The target was a transglycosylase SLT domain-containing protein from Gammaproteobacteria, possibly a single domain of the full protein.

Target sequence: MSSDQPDPELRQALLSAVSESESFNDKFHAEVWLMDMSNRLQRYRKMKDNEVRLDLLRMVHQEATKAGLQPELVLSVIQVESAFDRFALSYVGAQGYMQVMPFWKNEIGRSEDNLMDTRTNLRYGCTILKHYLDREKGNLIRALARYNGSLGKTKYPEKVFKAWDKYWFVGN

The starting design was a 73-residue minibinder: MINLKNITLEELAKELGVTEAELLRMILNKFNKDGEDVLKVTYDPDTNTVTFDNADGTTTIKSFEETAKRLLQ

Here is the predicted structure of the unmutated complex.
């Protein structure tokens, strides 16, 4: 069963993420990262508009950082889940960039939340992934498998790591 | 009678009193009831099209207008 009942700690994490400050250390680091990822993201036809692309990247960095996740990991998850299609719906009901299931609205949010809204989707997905990371004590393979509902299998984590390695990895 | 010419996902959802996500689920359910084994639907607002990822690994793309006509038939 992929749906663990969120505890008060998860609910508090979402509330804290809303109140957190800016995600970048300074404007130089922001400019370098945004330009680098913008160049990589342009291969998607839906990301041709500069404002759409940079707004998405800024929101990804903000929400990933609030959850204590690497933004490049979140970009890799988005690639695997939706190929950066905002209006994606699976037959089981998973929605948007990070393919968030609607039952999470009752667990860590509000029933009126719009999971097709970009910032809302990213906040949910990052909060959920962080929750699974905590439950798996930092084991990213197992956390990603939980995220996809395939705990004990490695196919989904391997897809995410492959995307990360090929497209989003930032070397020193 | 709803005028479907050039209608967008947002416009039809508003007309039907549902969310965009609910409308996409209705579309997916209609195509599956018709036997097409769709695993995922994706709407592109820039081209006003719907992409269908099917269980057999094929992908089809239809205009939203065509998709809406089929939903409401």
């Amino acid at each position: 069963m992929s749906s663990d009942q969120p505890d008060p700690e998860l609910r508090q994490a979402l509330l804290s993420a809303v109140s957190e400050s800016e995600s970048f250390n300074d404007k130089f680091h922001a400019e370098v990262w945004l330009m680098d990822m913008s160049n990589r993201l342009q291969r998607y036809r839906k990301m041709k508009d500069n404002e759409v692309r940079l707004d998405l990247l800024r929101m990804v960095h903000q929400e990933a950082t609030k959850a204590g996740l690497q933004p490049e990991l979140v970009l890799s998850v988005i690639q695997v889940e939706s190929a950066f299609d905002r209006f994606a719906l699976s037959y089981v009901g998973a929605q948007g960039y990070m393919q968030v299931m609607p039952f999470w609205k009752n667990e860590i949010g509000r029933s009126e939340d719009n999971l097709m809204d970009t910032r809302t989707n990213l906040r949910y997905g990052c909060t959920i992934l962080k929750h699974y990371l905590d439950r798996e004590k930092g084991n990213l393979i197992r956390a990603l498998a939980r995220y996809n509902g395939s705990l004990g299998k490695t196919k989904y984590p391997e897809k995410v790591f492959k995307a990360w390695d090929k497209y989003w990895f930032v070397g020193n | 009678m709803i005028n479907l010419k050039n209608i967008t996902l947002e416009e039809l959802a508003k007309e039907l009193g549902v969310t965009e996500a609910e409308l996409l689920r209705m579309i997916l359910n209609k195509f599956n009831k018709d036997g097409e084994d769709v695993l995922k639907v994706t709407y592109d607002p820039d081209t006003n099209t719907v992409t269908f990822d099917n269980a057999d690994g094929t992908t089809t793309i239809k205009s939203f207008e065509e998709t809406a006509k089929r939903l409401l038939q």

The site centred on a short target strand, A88 to S90, flanked by the aromatic residues F87 and Y91. The binder's first strand ran alongside it, with L39, V41 and Y43 forming backbone hydrogen bonds to target Y91, L89 and F87, respectively. The binder's first two helices added packing against these three residues and target M116. All structures and binding effects described here came from computation rather than experiment.

Each mutant was made from, and compared with, the best design so far, called the reference.

## Mutant 1: L28→V

L28→V, in the second helix, made predicted affinity fall sharply. Leucine had rested against target Y91, and the shorter, β-branched valine may have lacked the reach or suited the helix less well. The mutant could not be placed reliably on the target, so its contacts remained unknown.

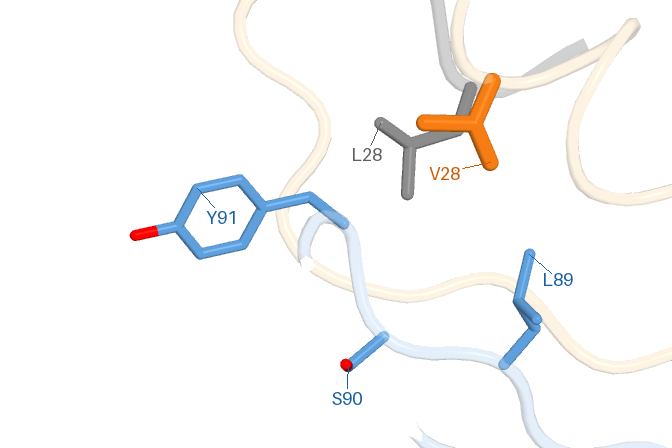
L28→V near target L89, S90 and Y91, with the old side chain gray, the new one orange and target residues blue. Dashes in these pictures mark polar contacts in a single prediction; a bond that most other predictions lack is treated as absent in the text.

## Mutant 2: L24→I and V41→W

Pairing L24→I in the second helix with V41→W in the first strand caused a large fall in predicted affinity and left the binding mode uncertain. Both original residues had packed against target L89, and L24 also against target F87. Tryptophan may have crowded this shared space, although isoleucine could also have contributed.

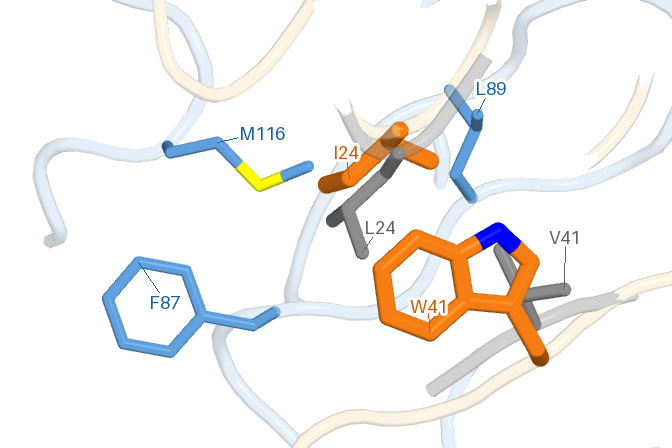
L24→I and V41→W, laid onto the earlier design's pose, with target F87, L89 and M116.

## Mutant 3: L39→D and T42→S

Predicted affinity fell with the strand mutations L39→D and T42→S. Aspartate kept the backbone bond to target Y91 but lost leucine's packing there. Serine exchanged packing against target D85 and A88 for a hydrogen bond to D85. Binder L24 also left target L89, and binder Y43 lost its backbone bond. The new polar contact apparently could not repay these losses.

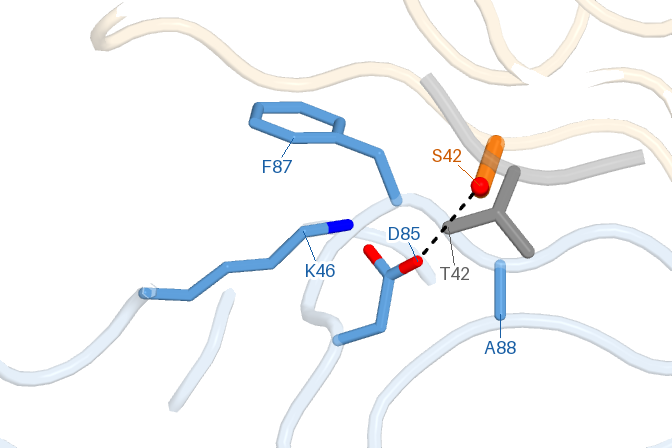
T42→S beside target K46, D85, F87 and A88.

## Mutant 4: A21→Y and K40→S

With A21→Y in the second helix and K40→S in the strand, predicted affinity fell steeply. Tyrosine extended alanine's contact with target M116 to L89 and Q95. Serine still touched target S90 but lost lysine's hydrogen bond to the target E81 backbone. Binder L24 shifted from target L89 to M116, while binder T42 gained a hydrogen bond and Y43 lost one. Either the added bulk or the lost lysine could have unsettled the fit.

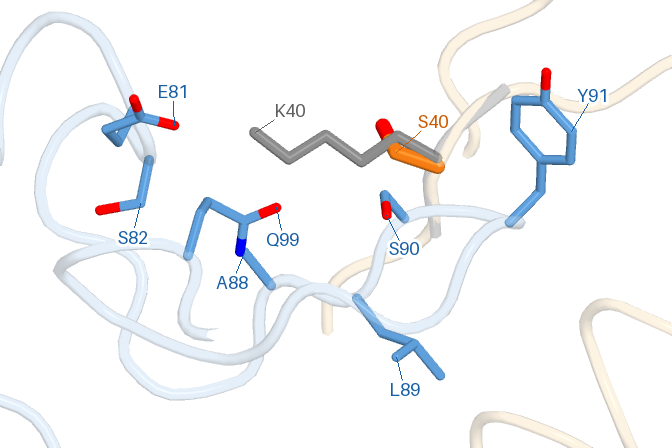
K40→S with target residues including E81, S90 and Y91.

## Mutant 5: N29→E and L39→M

Predicted affinity rose with N29→E in the second helix and L39→M in the strand, and this mutant became the reference. Methionine preserved both the backbone bond and the packing with target Y91, while position 29 made no lasting contact before or after. Flexible methionine may have fitted the ring better, or glutamate may have stabilized the helix, but the contacts did not explain the gain.

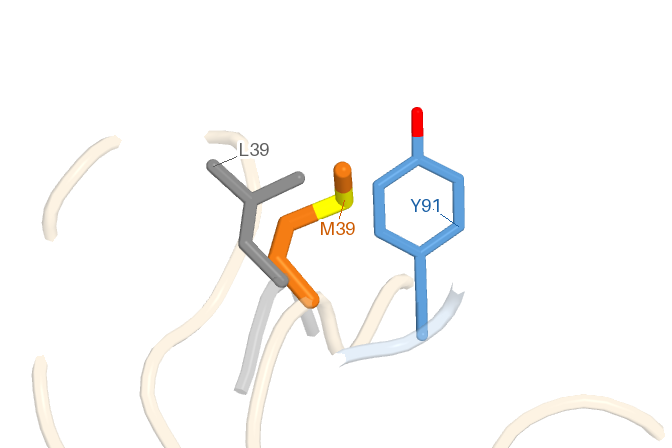
L39→M beside target Y91.

## Mutant 6: T42→V

The strand mutation T42→V raised predicted affinity and was carried forward. Both residues packed against target D85 and A88. Valine has nearly the shape of threonine, with a methyl replacing the hydroxyl, so it probably filled the same space without the cost of drawing a polar group out of water.

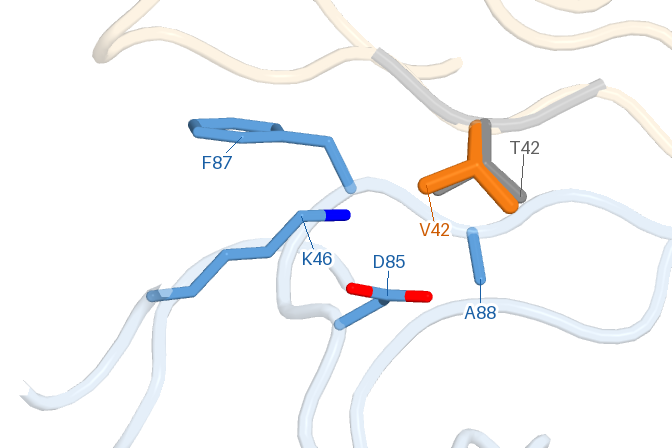
T42→V beside target K46, D85, F87 and A88.

## Mutant 7: L9→F and T47→N

Combining L9→F in the first helix with T47→N in the loop after the strand brought a rise in predicted affinity, and both joined the reference. Phenylalanine kept leucine's contact with target F87, plausibly adding favorable ring-to-ring packing. Asparagine gave up threonine's glancing contact with target R45.

Elsewhere, binder E20 gained a hydrogen bond to target N114 and packing against M116, and binder D46 bonded to the target K48 backbone. The benefit may therefore have been partly indirect, and neither mutation could be credited alone.

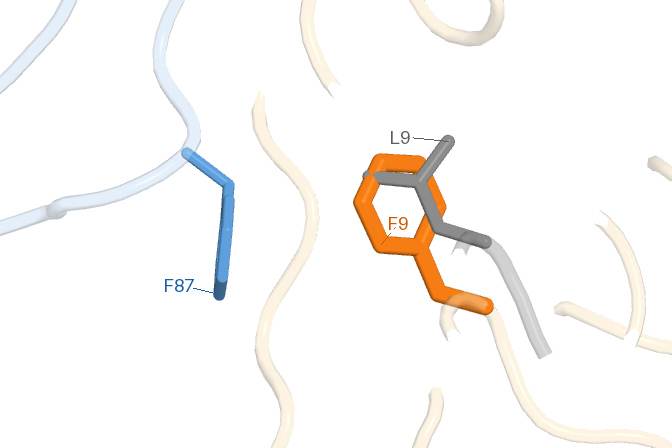
L9→F beside target F87.

## Mutant 8: R25→Q

R25→Q, in the second helix, left predicted affinity essentially unchanged and was not kept. Arginine had only grazed target L89, whereas glutamine packed against it. An added contact was thus no guarantee of a gain.

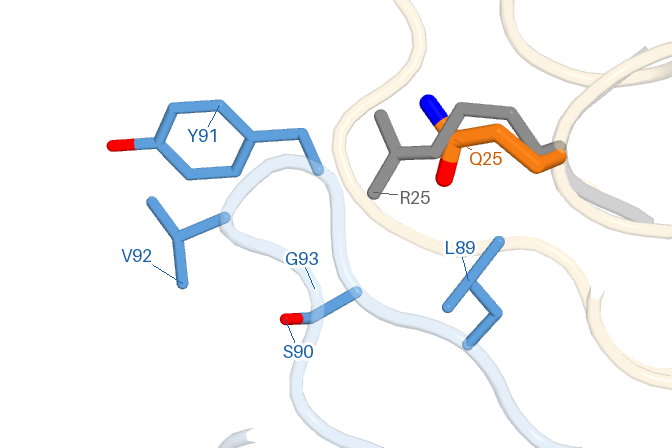
R25→Q near the target stretch from L89 to G93.

## Mutant 9: R25→M and L28→I

Predicted affinity fell when the second helix received R25→M and L28→I. Both new side chains packed against target L89, and isoleucine retained the contact with target Y91. Binder A21 also reached target Q95, but binder D46 lost its bond and packing with target K48. Closer packing along the helix may have come at the loop's expense.

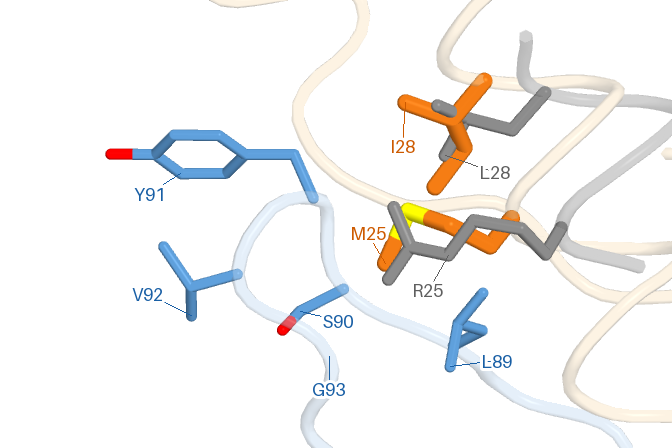
R25→M and L28→I near target L89 to G93.

## Mutant 10: E20→L

E20→L, in the second helix, lowered predicted affinity. Glutamate had packed against target F87 and M116 while hydrogen bonding to N114, and leucine kept only the F87 contact. Binder F9 and L24 also lost that ring, and binder D46 lost its hydrogen bond. Glutamate probably suited this spot because it offered a polar tip as well as a nonpolar stem.

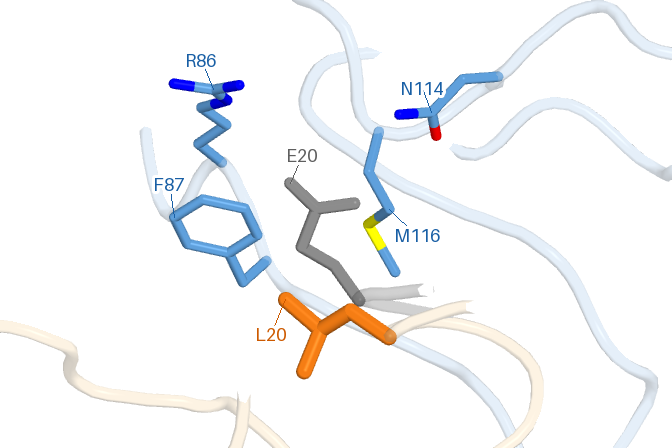
E20→L with target R86, F87, N114 and M116.

## Mutant 11: A21→V and D46→K

A steep fall in predicted affinity followed A21→V in the second helix and D46→K in the loop. Valine touched target Q95 as well as M116, but binder E20 lost target N114 and M116, and binder F9 lost target F87. The new lysine only brushed target R45 and K48, forfeiting aspartate's hydrogen bond. Charge repulsion in the loop and crowding at the helix were both plausible causes.

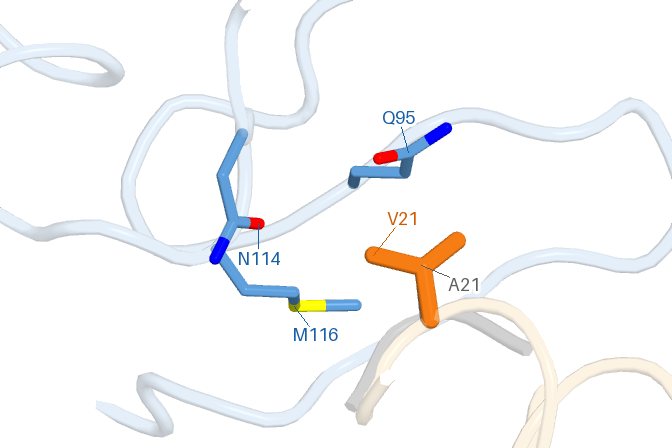
A21→V with target Q95, N114 and M116.

## Mutant 12: L24→F and V41→L

L24→F in the second helix and V41→L in the strand sent predicted affinity far below the reference. No dependable bound structure emerged. The original residues had converged on target L89, with L24 also touching target F87 and M116, so enlarging both may have overfilled a closely packed region.

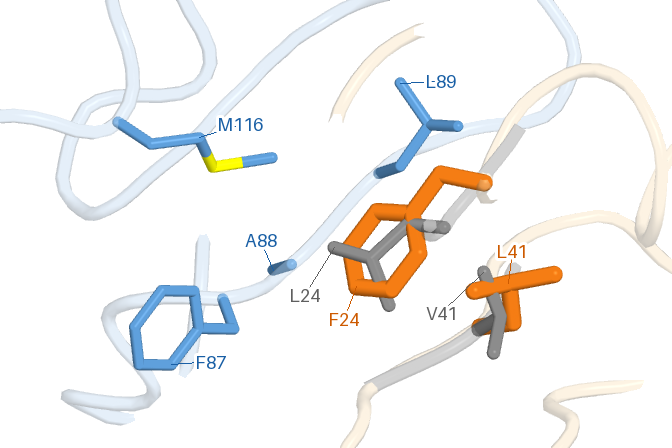
L24→F and V41→L with target F87, A88, L89 and M116.

## Mutant 13: F9→Y and L28→M

Predicted affinity fell sharply with the helix mutations F9→Y and L28→M. Tyrosine still packed against target F87, and methionine spread from target Y91 onto L89 and S90. Binder E20 traded its bond to target N114 for a salt bridge with target R86. These contacts did not readily explain so large a fall, though burying tyrosine's hydroxyl or losing leucine's shape might have been costly.

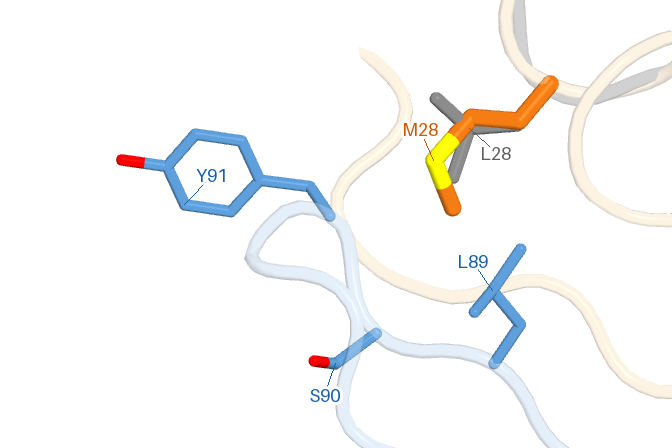
L28→M beside target L89, S90 and Y91.

## Mutant 14: E20→V and A21→V

The adjacent second-helix mutations E20→V and A21→V reduced predicted affinity. Position 20 kept target F87 but lost M116 and the bond to N114, while position 21 added target Q95 to its M116 contact. Binder F9 separated from target F87. As with E20→L, a purely nonpolar side chain seemed a poor substitute for glutamate, although its effect was not isolated here.

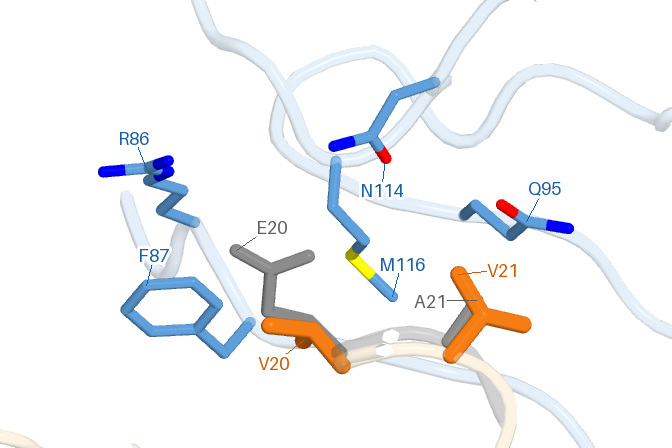
E20→V and A21→V with target R86, F87, Q95, N114 and M116.

## Mutant 15: V42→N and Y43→L

Making V42→N and Y43→L in the strand produced a large fall in predicted affinity. Asparagine stayed against target D85 and A88 but put a polar group back there. Leucine still touched target F87, yet the backbone bond to it gave way to one with target K46. Binder D44 gained contacts with target R45 and K46, while binder F9, E20 and D46 each lost ground. Disturbed strand pairing may have shifted the wider interface.

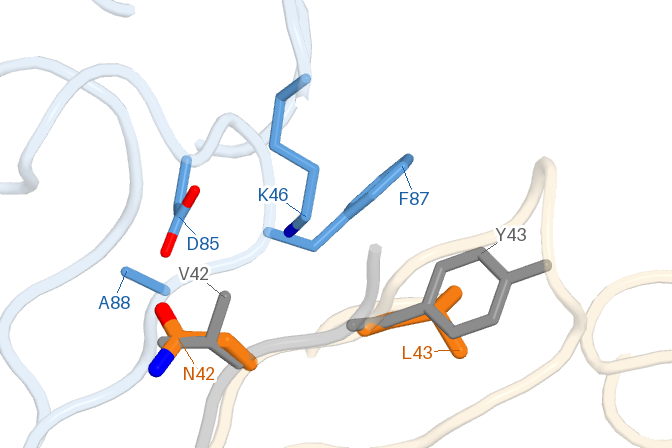
V42→N and Y43→L with target K46, D85, F87 and A88.

## Mutant 16: R25→F and V42→T

Predicted affinity dropped steeply with R25→F in the second helix and V42→T in the strand. Phenylalanine packed against target L89, which arginine had only skimmed, and threonine kept valine's contacts, but binder D46 let go of target K48. Restoring threonine undid an earlier gain and probably explained part of the fall.

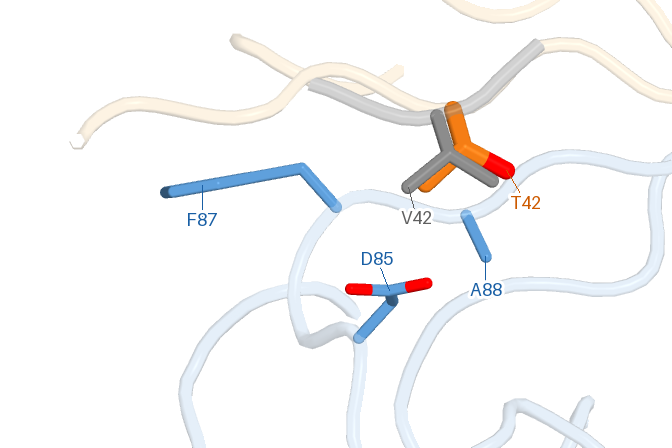
V42→T beside target D85, F87 and A88.

## Mutant 17: L28→A and P45→I

L28→A in the second helix and P45→I in the loop greatly lowered predicted affinity, and the complex could not be modelled with confidence. Leucine had contacted target Y91, and proline target F87. Alanine probably left a gap, while removing proline may have loosened the loop.

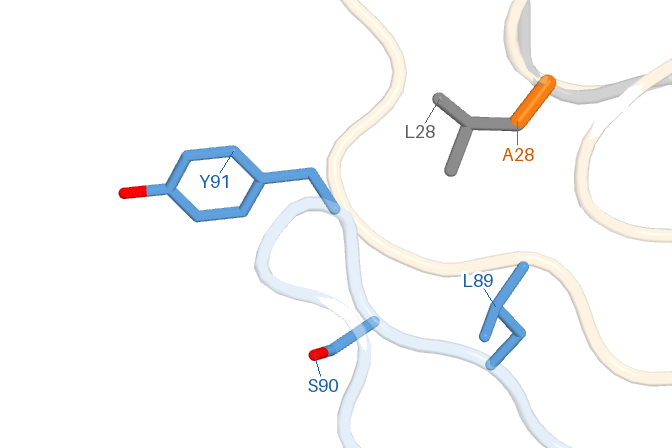
L28→A, laid onto the earlier design's pose, with target L89, S90 and Y91.

## Mutant 18: Y43→F and D46→E

With Y43→F in the strand and D46→E in the loop, predicted affinity fell. Phenylalanine preserved tyrosine's backbone bond and packing with target F87. Glutamate lost aspartate's hold on target K48 and only grazed R45, which formed a salt bridge with binder D44. This suggested that length mattered at position 46 as well as charge, though a role for tyrosine's hydroxyl was not excluded.

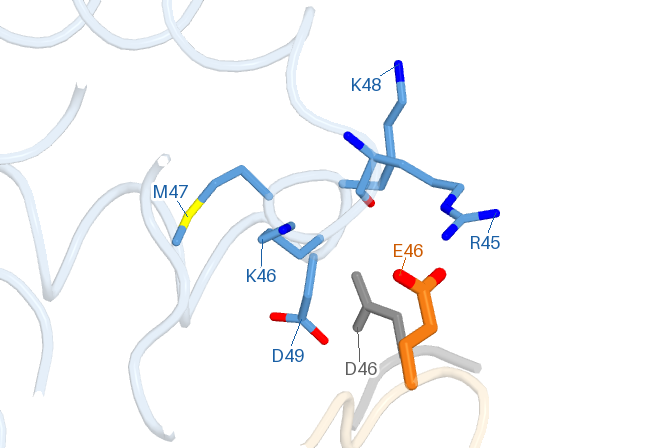
D46→E beside the target stretch from R45 to D49.

## What the predictions favored

The best design was mutant 7, carrying L9→F, N29→E, L39→M, T42→V and T47→N. Its predicted affinity was far above that of the starting design, and its interface was modelled with confidence.

Final sequence: MINLKNITFEELAKELGVTEAELLRMILEKFNKDGEDVMKVVYDPDNNTVTFDNADGTTTIKSFEETAKRLLQ

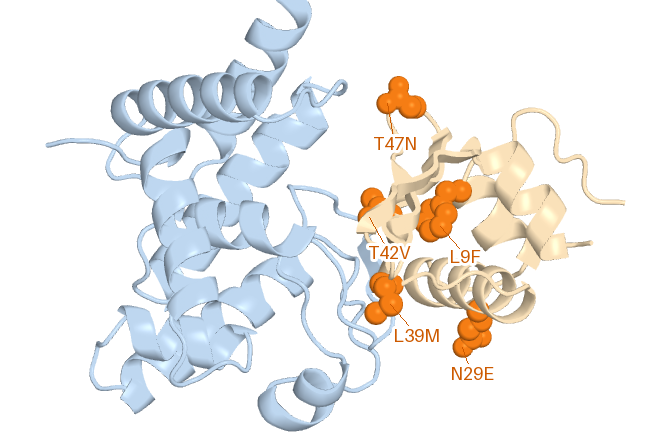
The final complex, with the target pale blue, the binder pale orange and side chains that differ from the start as orange spheres.

The predictions favored a binder strand paired through positions 39, 41 and 43 with the backbone of target Y91, L89 and F87. The preferred strand had nonpolar M39, compact V41 and aromatic Y43, with K40 reaching the target E81 backbone. Valine over threonine at position 42 was the only gain traced to a single mutation.

Around that strand, the preferred packing placed binder F9 and P45 against target F87, a small A21 against target M116, L24 across target F87, L89 and M116, and L28 against target Y91. Two acidic binder residues supplied hydrogen bonds, E20 to target N114 and the shorter D46 to the target K48 backbone.

The clearest changes to avoid were shortening binder L28 to valine and replacing E20 with leucine. Paired mutations argued less directly against extra bulk at positions 21, 24 and 41, polar residues at 39 and 42, and longer or positive residues at 46. Extra packing from position 25 brought no predicted gain. Overall, the predictions favored closely fitted nonpolar side chains that left the strand pairing and surrounding hydrogen bonds intact.